# Side-chain changes in a minibinder against a ribbon-helix-helix protein

A helical surface that mixes hydrocarbon with charged and hydroxyl groups poses two demands: a binder must shield the nonpolar atoms from water while leaving the polar ones with partners. The surface here belongs to a ribbon-helix-helix protein from Hyphomicrobiales, possibly a single domain of it. All structures and binding effects described below are computed, not measured.

Target sequence: MTALTDNARPRKHSLNIAGHRTSISLEDAFWTALREIAREEQRPVGDIVAEIDGARGASGLSSAIRVYVLSRYRQKATWQQGQR

The 88-residue starting minibinder: MSLEELERRIAEGSRDAIRVMYRIGELLLEARRSGRAEEFRRRMAPLVEAARRSDDPHAKVKAAFIEYMLDMPEEDLEEVLEFLEELQ

A model of the two together, with the target as the first chain:
């Protein structure tokens, strides 16, 4: 079966999270954005993912990561300083 | 907000990304439940493609999020909407 576009498909990524190997599935756009956030904060990606995992345990980790990335871009893209 | 206003905000690259995605998810859920999911996907496709072609990395993330919602099962969509609602 032909997938959508290759760029739109989730890709599997292995991470160490609090001493455990964990696999997440993220589309390239989300993975790239997550790594950029980690680089800007000078934190390992695994630490950021661990915080996300600890804050939301009810649903899939990859789903929570996607929402996190979206919310961080909202904050970065808020040219009018709408968050105070 | 109406679908027309939502389409305009997507095209403009609105800073209210969470609110826009929440509304898209609500409309998608409604479309699925009323048998109009394919029509909704077709209406979204050109907007998503335009955002993917943008030089703006924020637009690319928004496009990826819309595609992600379009492909997920309904119960997963409901969970995503709960997360988005909390962020508003």
């Amino acid at each position: 079966m032909t997938a959508l576009t290759d760029n739109a498909r989730p890709r599997k990524h292995s991470l160490n999270i609090a001493g455990h190997r964990t696999s997440i599935s993220l589309e390239d756009a989300f993975w790239t954005a997550l790594r950029e956030i980690a680089r800007e904060e000078q934190r390992p990606v695994g630490d950021i993912v661990a915080e996300i995992d600890g804050a939301r345990g009810a649903s899939g980790l990859s789903s929570a990561i996607r929402v996190y990335v979206l919310s961080r871009y909202r904050q970065k893209a808020t040219w009018q300083q709408g968050q105070r | 907000m109406s679908l027309e206003e939502l389409e305009r905000r997507i095209a403009e690259g609105s800073r209210d990304a969470i609110r826009v995605m929440y509304r898209i998810g609500e409309l998608l859920l409604e479309a699925r439940r009323s048998g109009r999911a394919e029509e909704f996907r077709r209406r979204m496709a050109p907007l998503v493609e335009a955002a993917r072609r943008s030089d703006d990395p924020h637009a690319k993330v928004k496009a990826a999020f819309i595609e992600y919602m379009l492909d997920m099962p309904e119960e997963d969509l409901e969970e995503v909407l709960e997360f988005l609602e909390e962020l508003q």

The binder initially meets the target through its helices 2, 4 and 5. Each mutant is made from the current lead, the best design so far, and compared with it; mutations are kept only when a mutant becomes the lead.

## F65W and L84V

Binder F65, in helix 4, lies among target F30, R66, V67 and L70, while L84 in helix 5 rests on target V67. The pair of mutations is predicted to weaken binding greatly. No reliable complex emerges. Tryptophan may overfill the site, or valine may fall short of its partner.

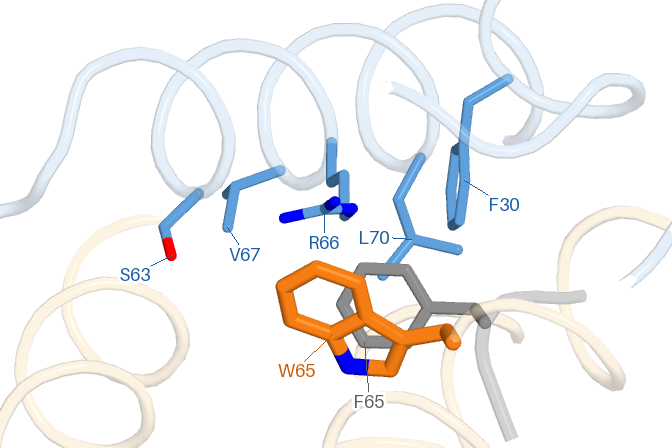
F65W beside target F30, S63, R66, V67 and L70, with the old side chain gray, the new one orange and target residues blue. Each close-up shows one of several predicted models, with close polar atoms joined by dashes; the description keeps to bonds found in a majority of the models.

## A17Q and V80A

Binder A17 in helix 2 grazes target L70, and V80 in helix 5 grazes target S63. Computed binding goes down sharply, leaving the binder's position uncertain. Such light contacts explain little, though glutamine may need more room than alanine's site offers.

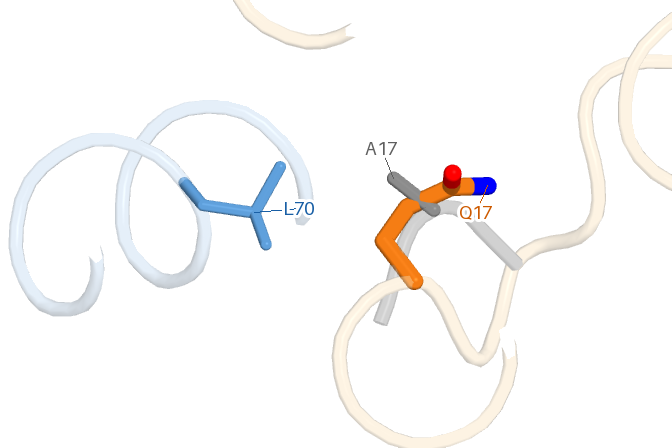
A17Q near target L70.

## F65Y and Y68D

Binder F65 covers its mostly nonpolar patch; one turn along, Y68 hydrogen-bonds to target S63 and leans on target R66. This mutant is predicted to bind far more weakly. It cannot be placed dependably, perhaps because a hydroxyl is buried at 65 or aspartate is repelled by nearby target E27.

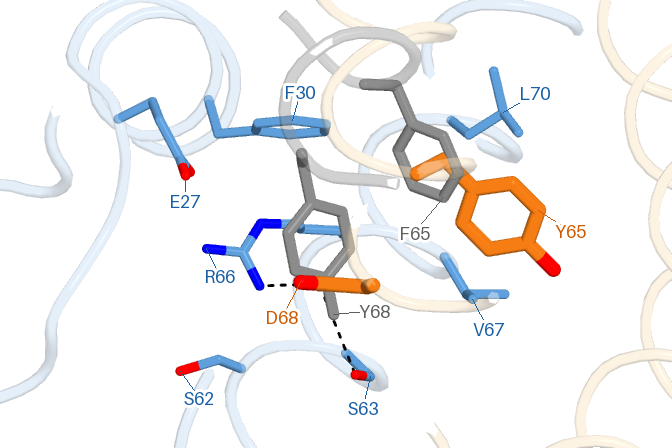
F65Y and Y68D with target E27, F30, S63, R66, V67 and L70.

## R52Q and P57A

Binder R52 in helix 3 brushes target T5 and N7, and P57 in helix 4 brushes target Y73. Computed binding goes up, and the mutant becomes the current lead. Q52 has no lasting partner and A57 remains marginal, so contacts do not explain the gain. Alanine may simply suit the helix better than proline.

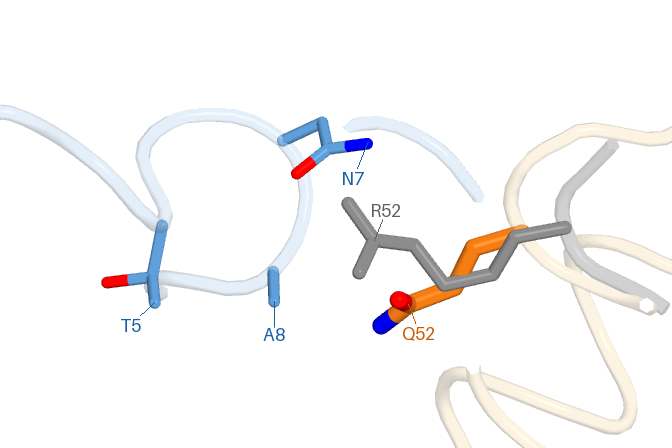
R52Q near target T5, N7 and A8.

## L84K

Binder L84 sits against target V67. Lysine here is predicted to weaken binding severely. The model finds no convincing arrangement, plausibly because a charged amine is costly to remove from water beside a valine.

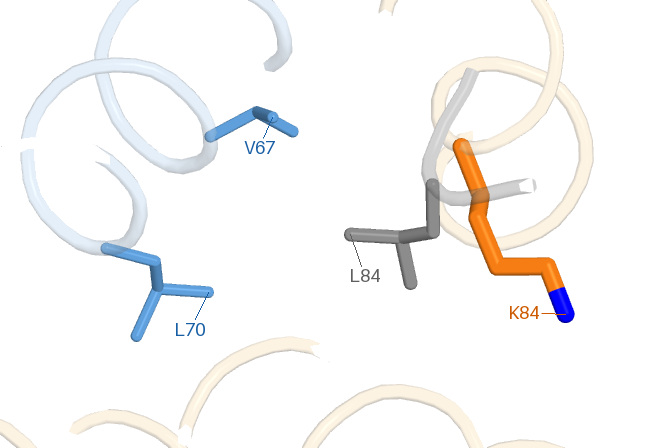
L84K with target V67 and L70.

## K62H

Binder K62, in helix 4, just reaches target L70. With histidine, computed binding goes down. H62 makes the same faint contact, but binder V61, F83 and L84 lose contact with target L70, A64 and V67, respectively. In this background, the ring may disturb how the neighboring side chains settle.

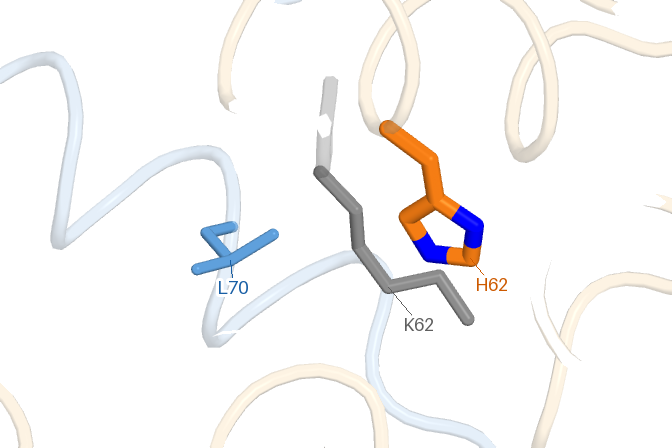
K62H beside target L70.

## Q52L and V61E

Binder Q52 has no regular target partner, whereas V61 in helix 4 nestles against target F30, V69 and L70. A large drop in binding is predicted, with no well-defined complex. A carboxylate among nonpolar groups is the likelier cause, although Q52L could contribute.

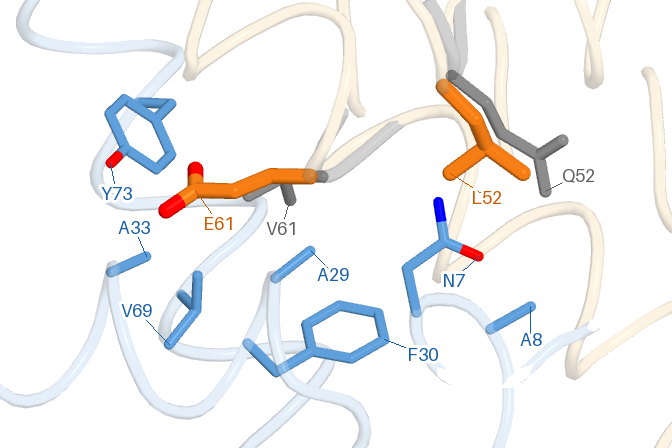
V61E and Q52L laid onto the earlier design's pose, with target residues including N7, F30, V69 and Y73.

## D16V and I18L

Binder D16, in a loop, forms a salt bridge with target R74, and I18 in helix 2 contacts target L70 and S71. Computed binding falls steeply, and the docking becomes unreliable. Valine cannot pair with arginine, and leucine's different branching may fit poorly.

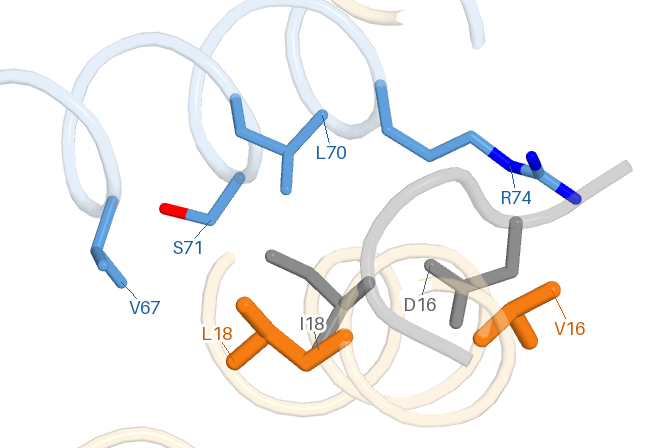
I18L and D16V with target V67, L70, S71 and R74.

## M21I

Binder M21, in helix 2, lies on target L70. The mutation is predicted to weaken binding. I21 keeps that contact, but the salt bridge from binder D16 to target R74 disappears. The stiffer, β-branched side chain may nudge the helix.

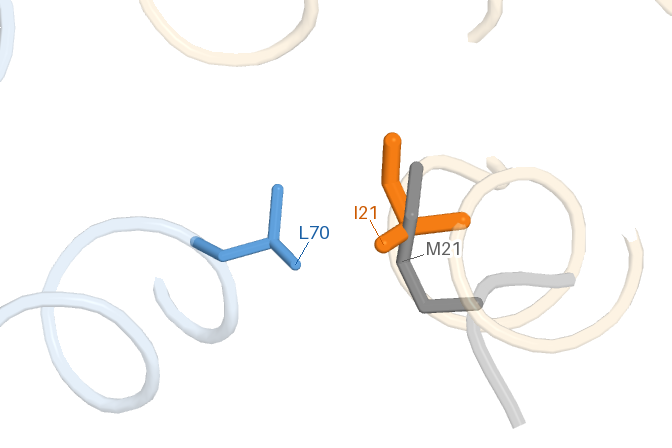
M21I beside target L70.

## F83R

Binder F83, in helix 5, covers target A64 and V67. Arginine is predicted to strengthen binding, giving a new lead. R83 still touches target V67 and adds a hydrogen bond to the backbone of target R56. Its aliphatic stem probably stands in for part of the ring while its tip serves the polar rim.

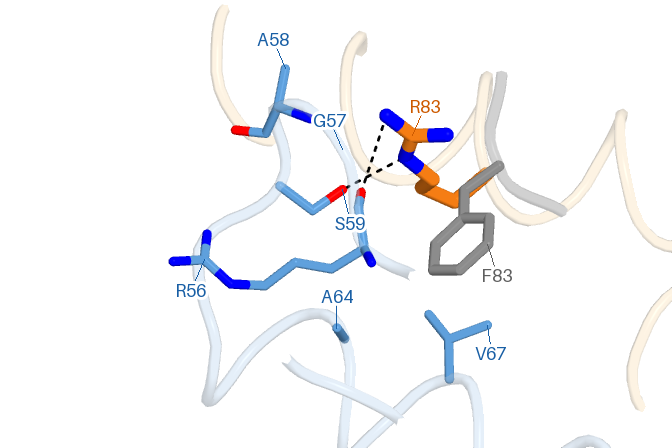
F83R with target R56, S59, A64 and V67.

## K62H and Y68N

Binder K62 skims target L70, while Y68 hydrogen-bonds to target S63 and lies along target R66. Computed binding goes up substantially, and both mutations join the lead.

H62 now hydrogen-bonds to the backbone of target Y73 and touches target A77. N68 hydrogen-bonds to target E27 while staying against target R66, and binder E79 gains a hydrogen bond to target S59. Since K62H alone was unfavorable in an earlier lead, its effect seems to depend on its surroundings. The smaller residue at 68 may let the helix reseat, but neither mutation can be credited separately.

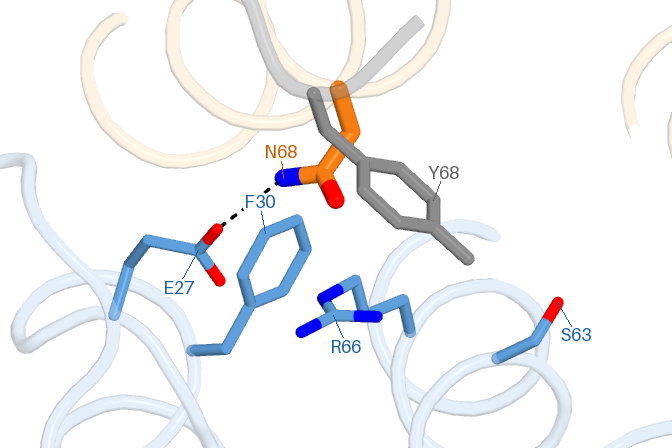
Y68N with target E27, F30, S63 and R66.

## R83N and L87Y

In the current lead, binder R83 hydrogen-bonds to target S59, and the backbone of L87 in helix 5 bonds to target R74. The mutant is predicted to weaken binding markedly.

Both bonds survive. N83, Y87 and binder L84 all gain contact with target V67, and Y87 also meets target S71, yet binder E79 loses its bond to target S59. The added packing may come at the expense of helix 5's alignment.

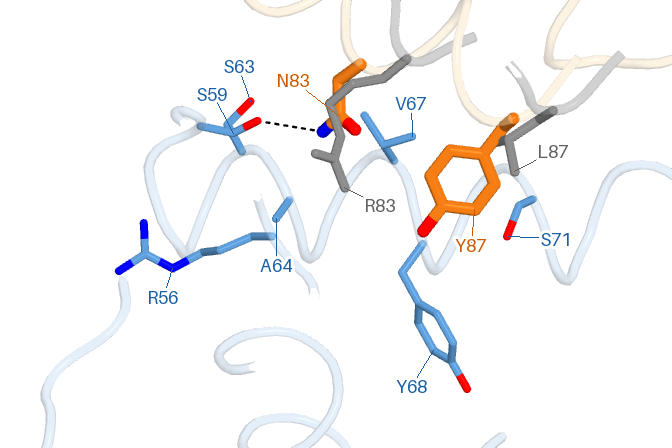
L87Y and R83N with target residues including S59, V67 and S71.

## I18A and F65L

Binder I18 now spans target L70, S71 and R74, and F65 still meets target F30, R66, V67 and L70. Computed binding goes down heavily, and no trustworthy placement remains. Both replacements are smaller, probably leaving target L70 poorly covered.

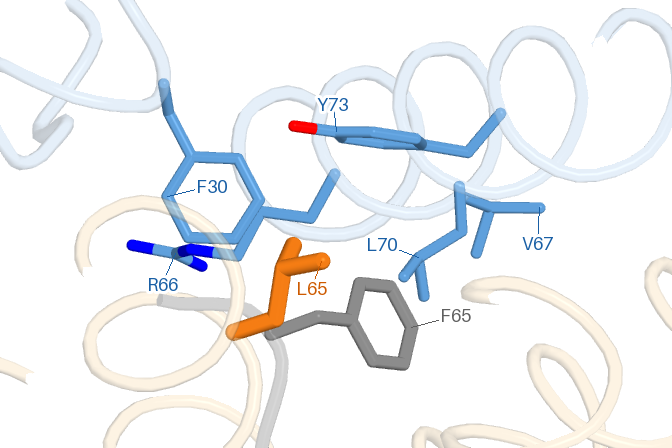
F65L with target F30, R66, V67, L70 and Y73.

## A64E and F65Y

Binder A64 in helix 4 and its neighbor F65 both touch target F30. The prediction is much weaker binding, without a settled complex. Both mutations bring oxygen atoms toward an aromatic face that is ill-suited to replace their bonds to water.

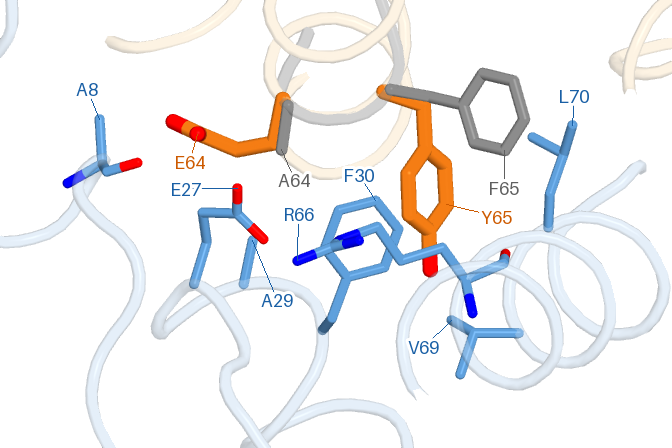
F65Y and A64E laid onto the earlier design's pose, with target residues including E27, F30, R66 and L70.

## V20E and E79H

Binder V20 in helix 2 rests on target W79; binder E79 in helix 5 hydrogen-bonds to both the side chain and backbone of target S59. Computed binding drops a long way. The binder docks differently, with E20 hydrogen-bonded to target S71 and H79 lacking a consistent partner. One new bond apparently cannot replace anchors at both edges.

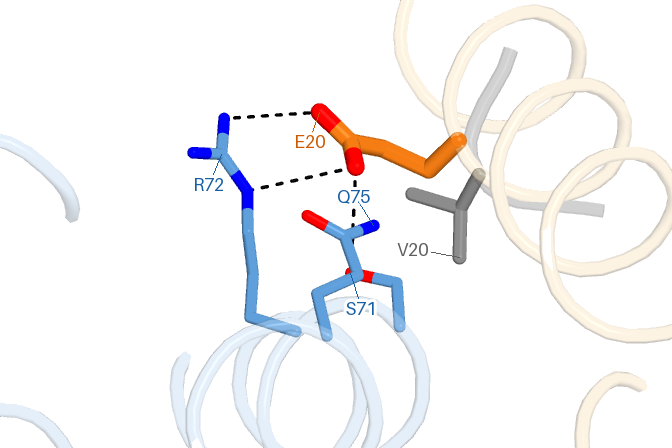
V20E with target S71, R72 and Q75, the old binder laid onto the new pose.

## V20D and H58D

Binder V20 contacts target W79, and H58 in helix 4 lies against target Y73. These mutations are predicted to weaken binding considerably. D58 still reaches the tyrosine, but D20 disengages from the target. Short carboxylates are probably poor covers for aromatic rings.

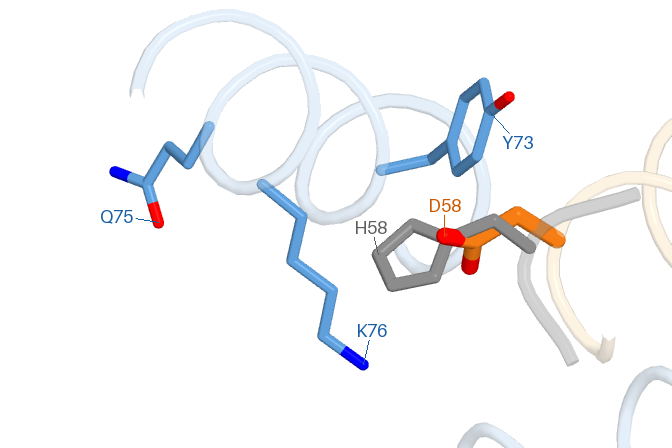
H58D with target Y73, Q75 and K76.

## H58D and V61I

Binder H58 touches target Y73, which V61 shares along with target A29, F30 and V69. Computed binding goes far down. The binder shifts: D58 only grazes target S63, I61 loses its partners, and binder E79 no longer bonds to target S59. An extra carbon may crowd valine's niche, though the aspartate could equally be responsible.

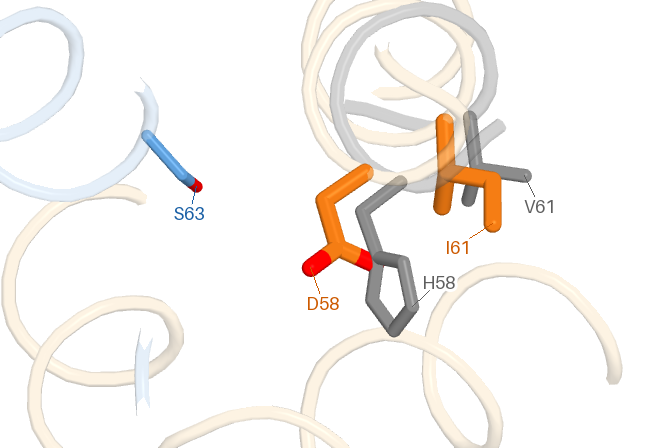
V61I and H58D with target S63, the old binder laid onto the new pose.

## I18M and L84M

Binder I18 lies across target L70, S71 and R74, while L84 now only skims target L70. A major loss of binding is predicted. M18 keeps target L70 and S71 but misses R74, and M84 lightly touches target V67 and L70. These modest differences hardly explain the size of the loss; methionine's flexibility may add a cost.

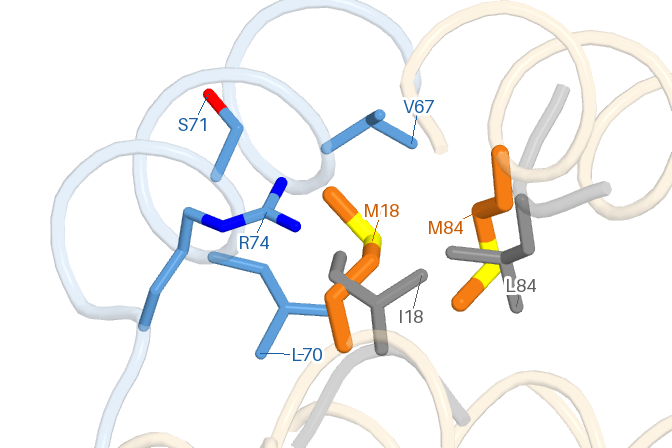
I18M and L84M with target V67, L70, S71 and R74.

## A17G and Q88L

Binder A17 now contacts target L70 and R74, forming a backbone-to-backbone hydrogen bond with the latter; terminal Q88 brushes that same arginine. Computed binding goes down greatly. Neither replacement holds a target contact, and binder D16 loses its salt bridge to target R74. Glycine may loosen the start of helix 2, though Q88L accompanies it.

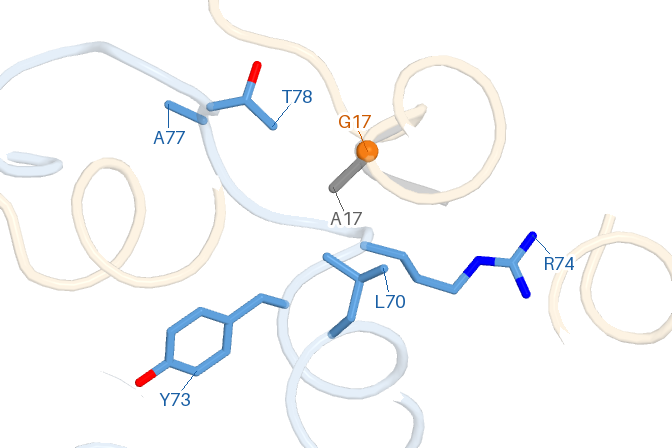
A17G with target L70, Y73, R74, A77 and T78.

## What the target asks of a binder

The best design carries R52Q, P57A, K62H, Y68N and F83R. It is predicted to bind far more strongly than the start, through a confidently modelled interface.

Its sequence: MSLEELERRIAEGSRDAIRVMYRIGELLLEARRSGRAEEFRRRMAPLVEAAQRSDDAHAKVHAAFIENMLDMPEEDLEEVLERLEELQ

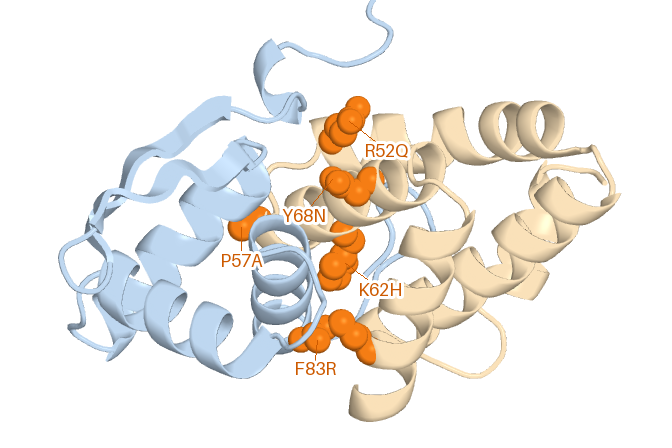
The final complex, with the target pale blue, the binder pale orange and side chains that differ from the start as orange spheres.

The predictions favor a closely fitted nonpolar center over target F30, V67, V69 and L70: phenylalanine at binder 65, valine at 61, isoleucine at 18, methionine at 21, and small alanines at 17 and 64. Binder I10, V20, I24 and I66 supply hydrocarbon for target W79, and H58 lays a ring against target Y73.

At the rim, they favor polar groups with specific partners. Binder D16 and the backbones of A17 and L87 hold target R74, while E79 and R83 hold target S59. Binder N68 bonds to target E27 and H62 to the backbone of target Y73, a combination favored as a pair.

The models argue against charge on the nonpolar faces, lysine at binder 84, acids at 20 and 58, and reshaping the central side chains, even conservatively. Because most mutations came in pairs, these preferences are firmest at binder 21, 83 and 84, where single changes were examined.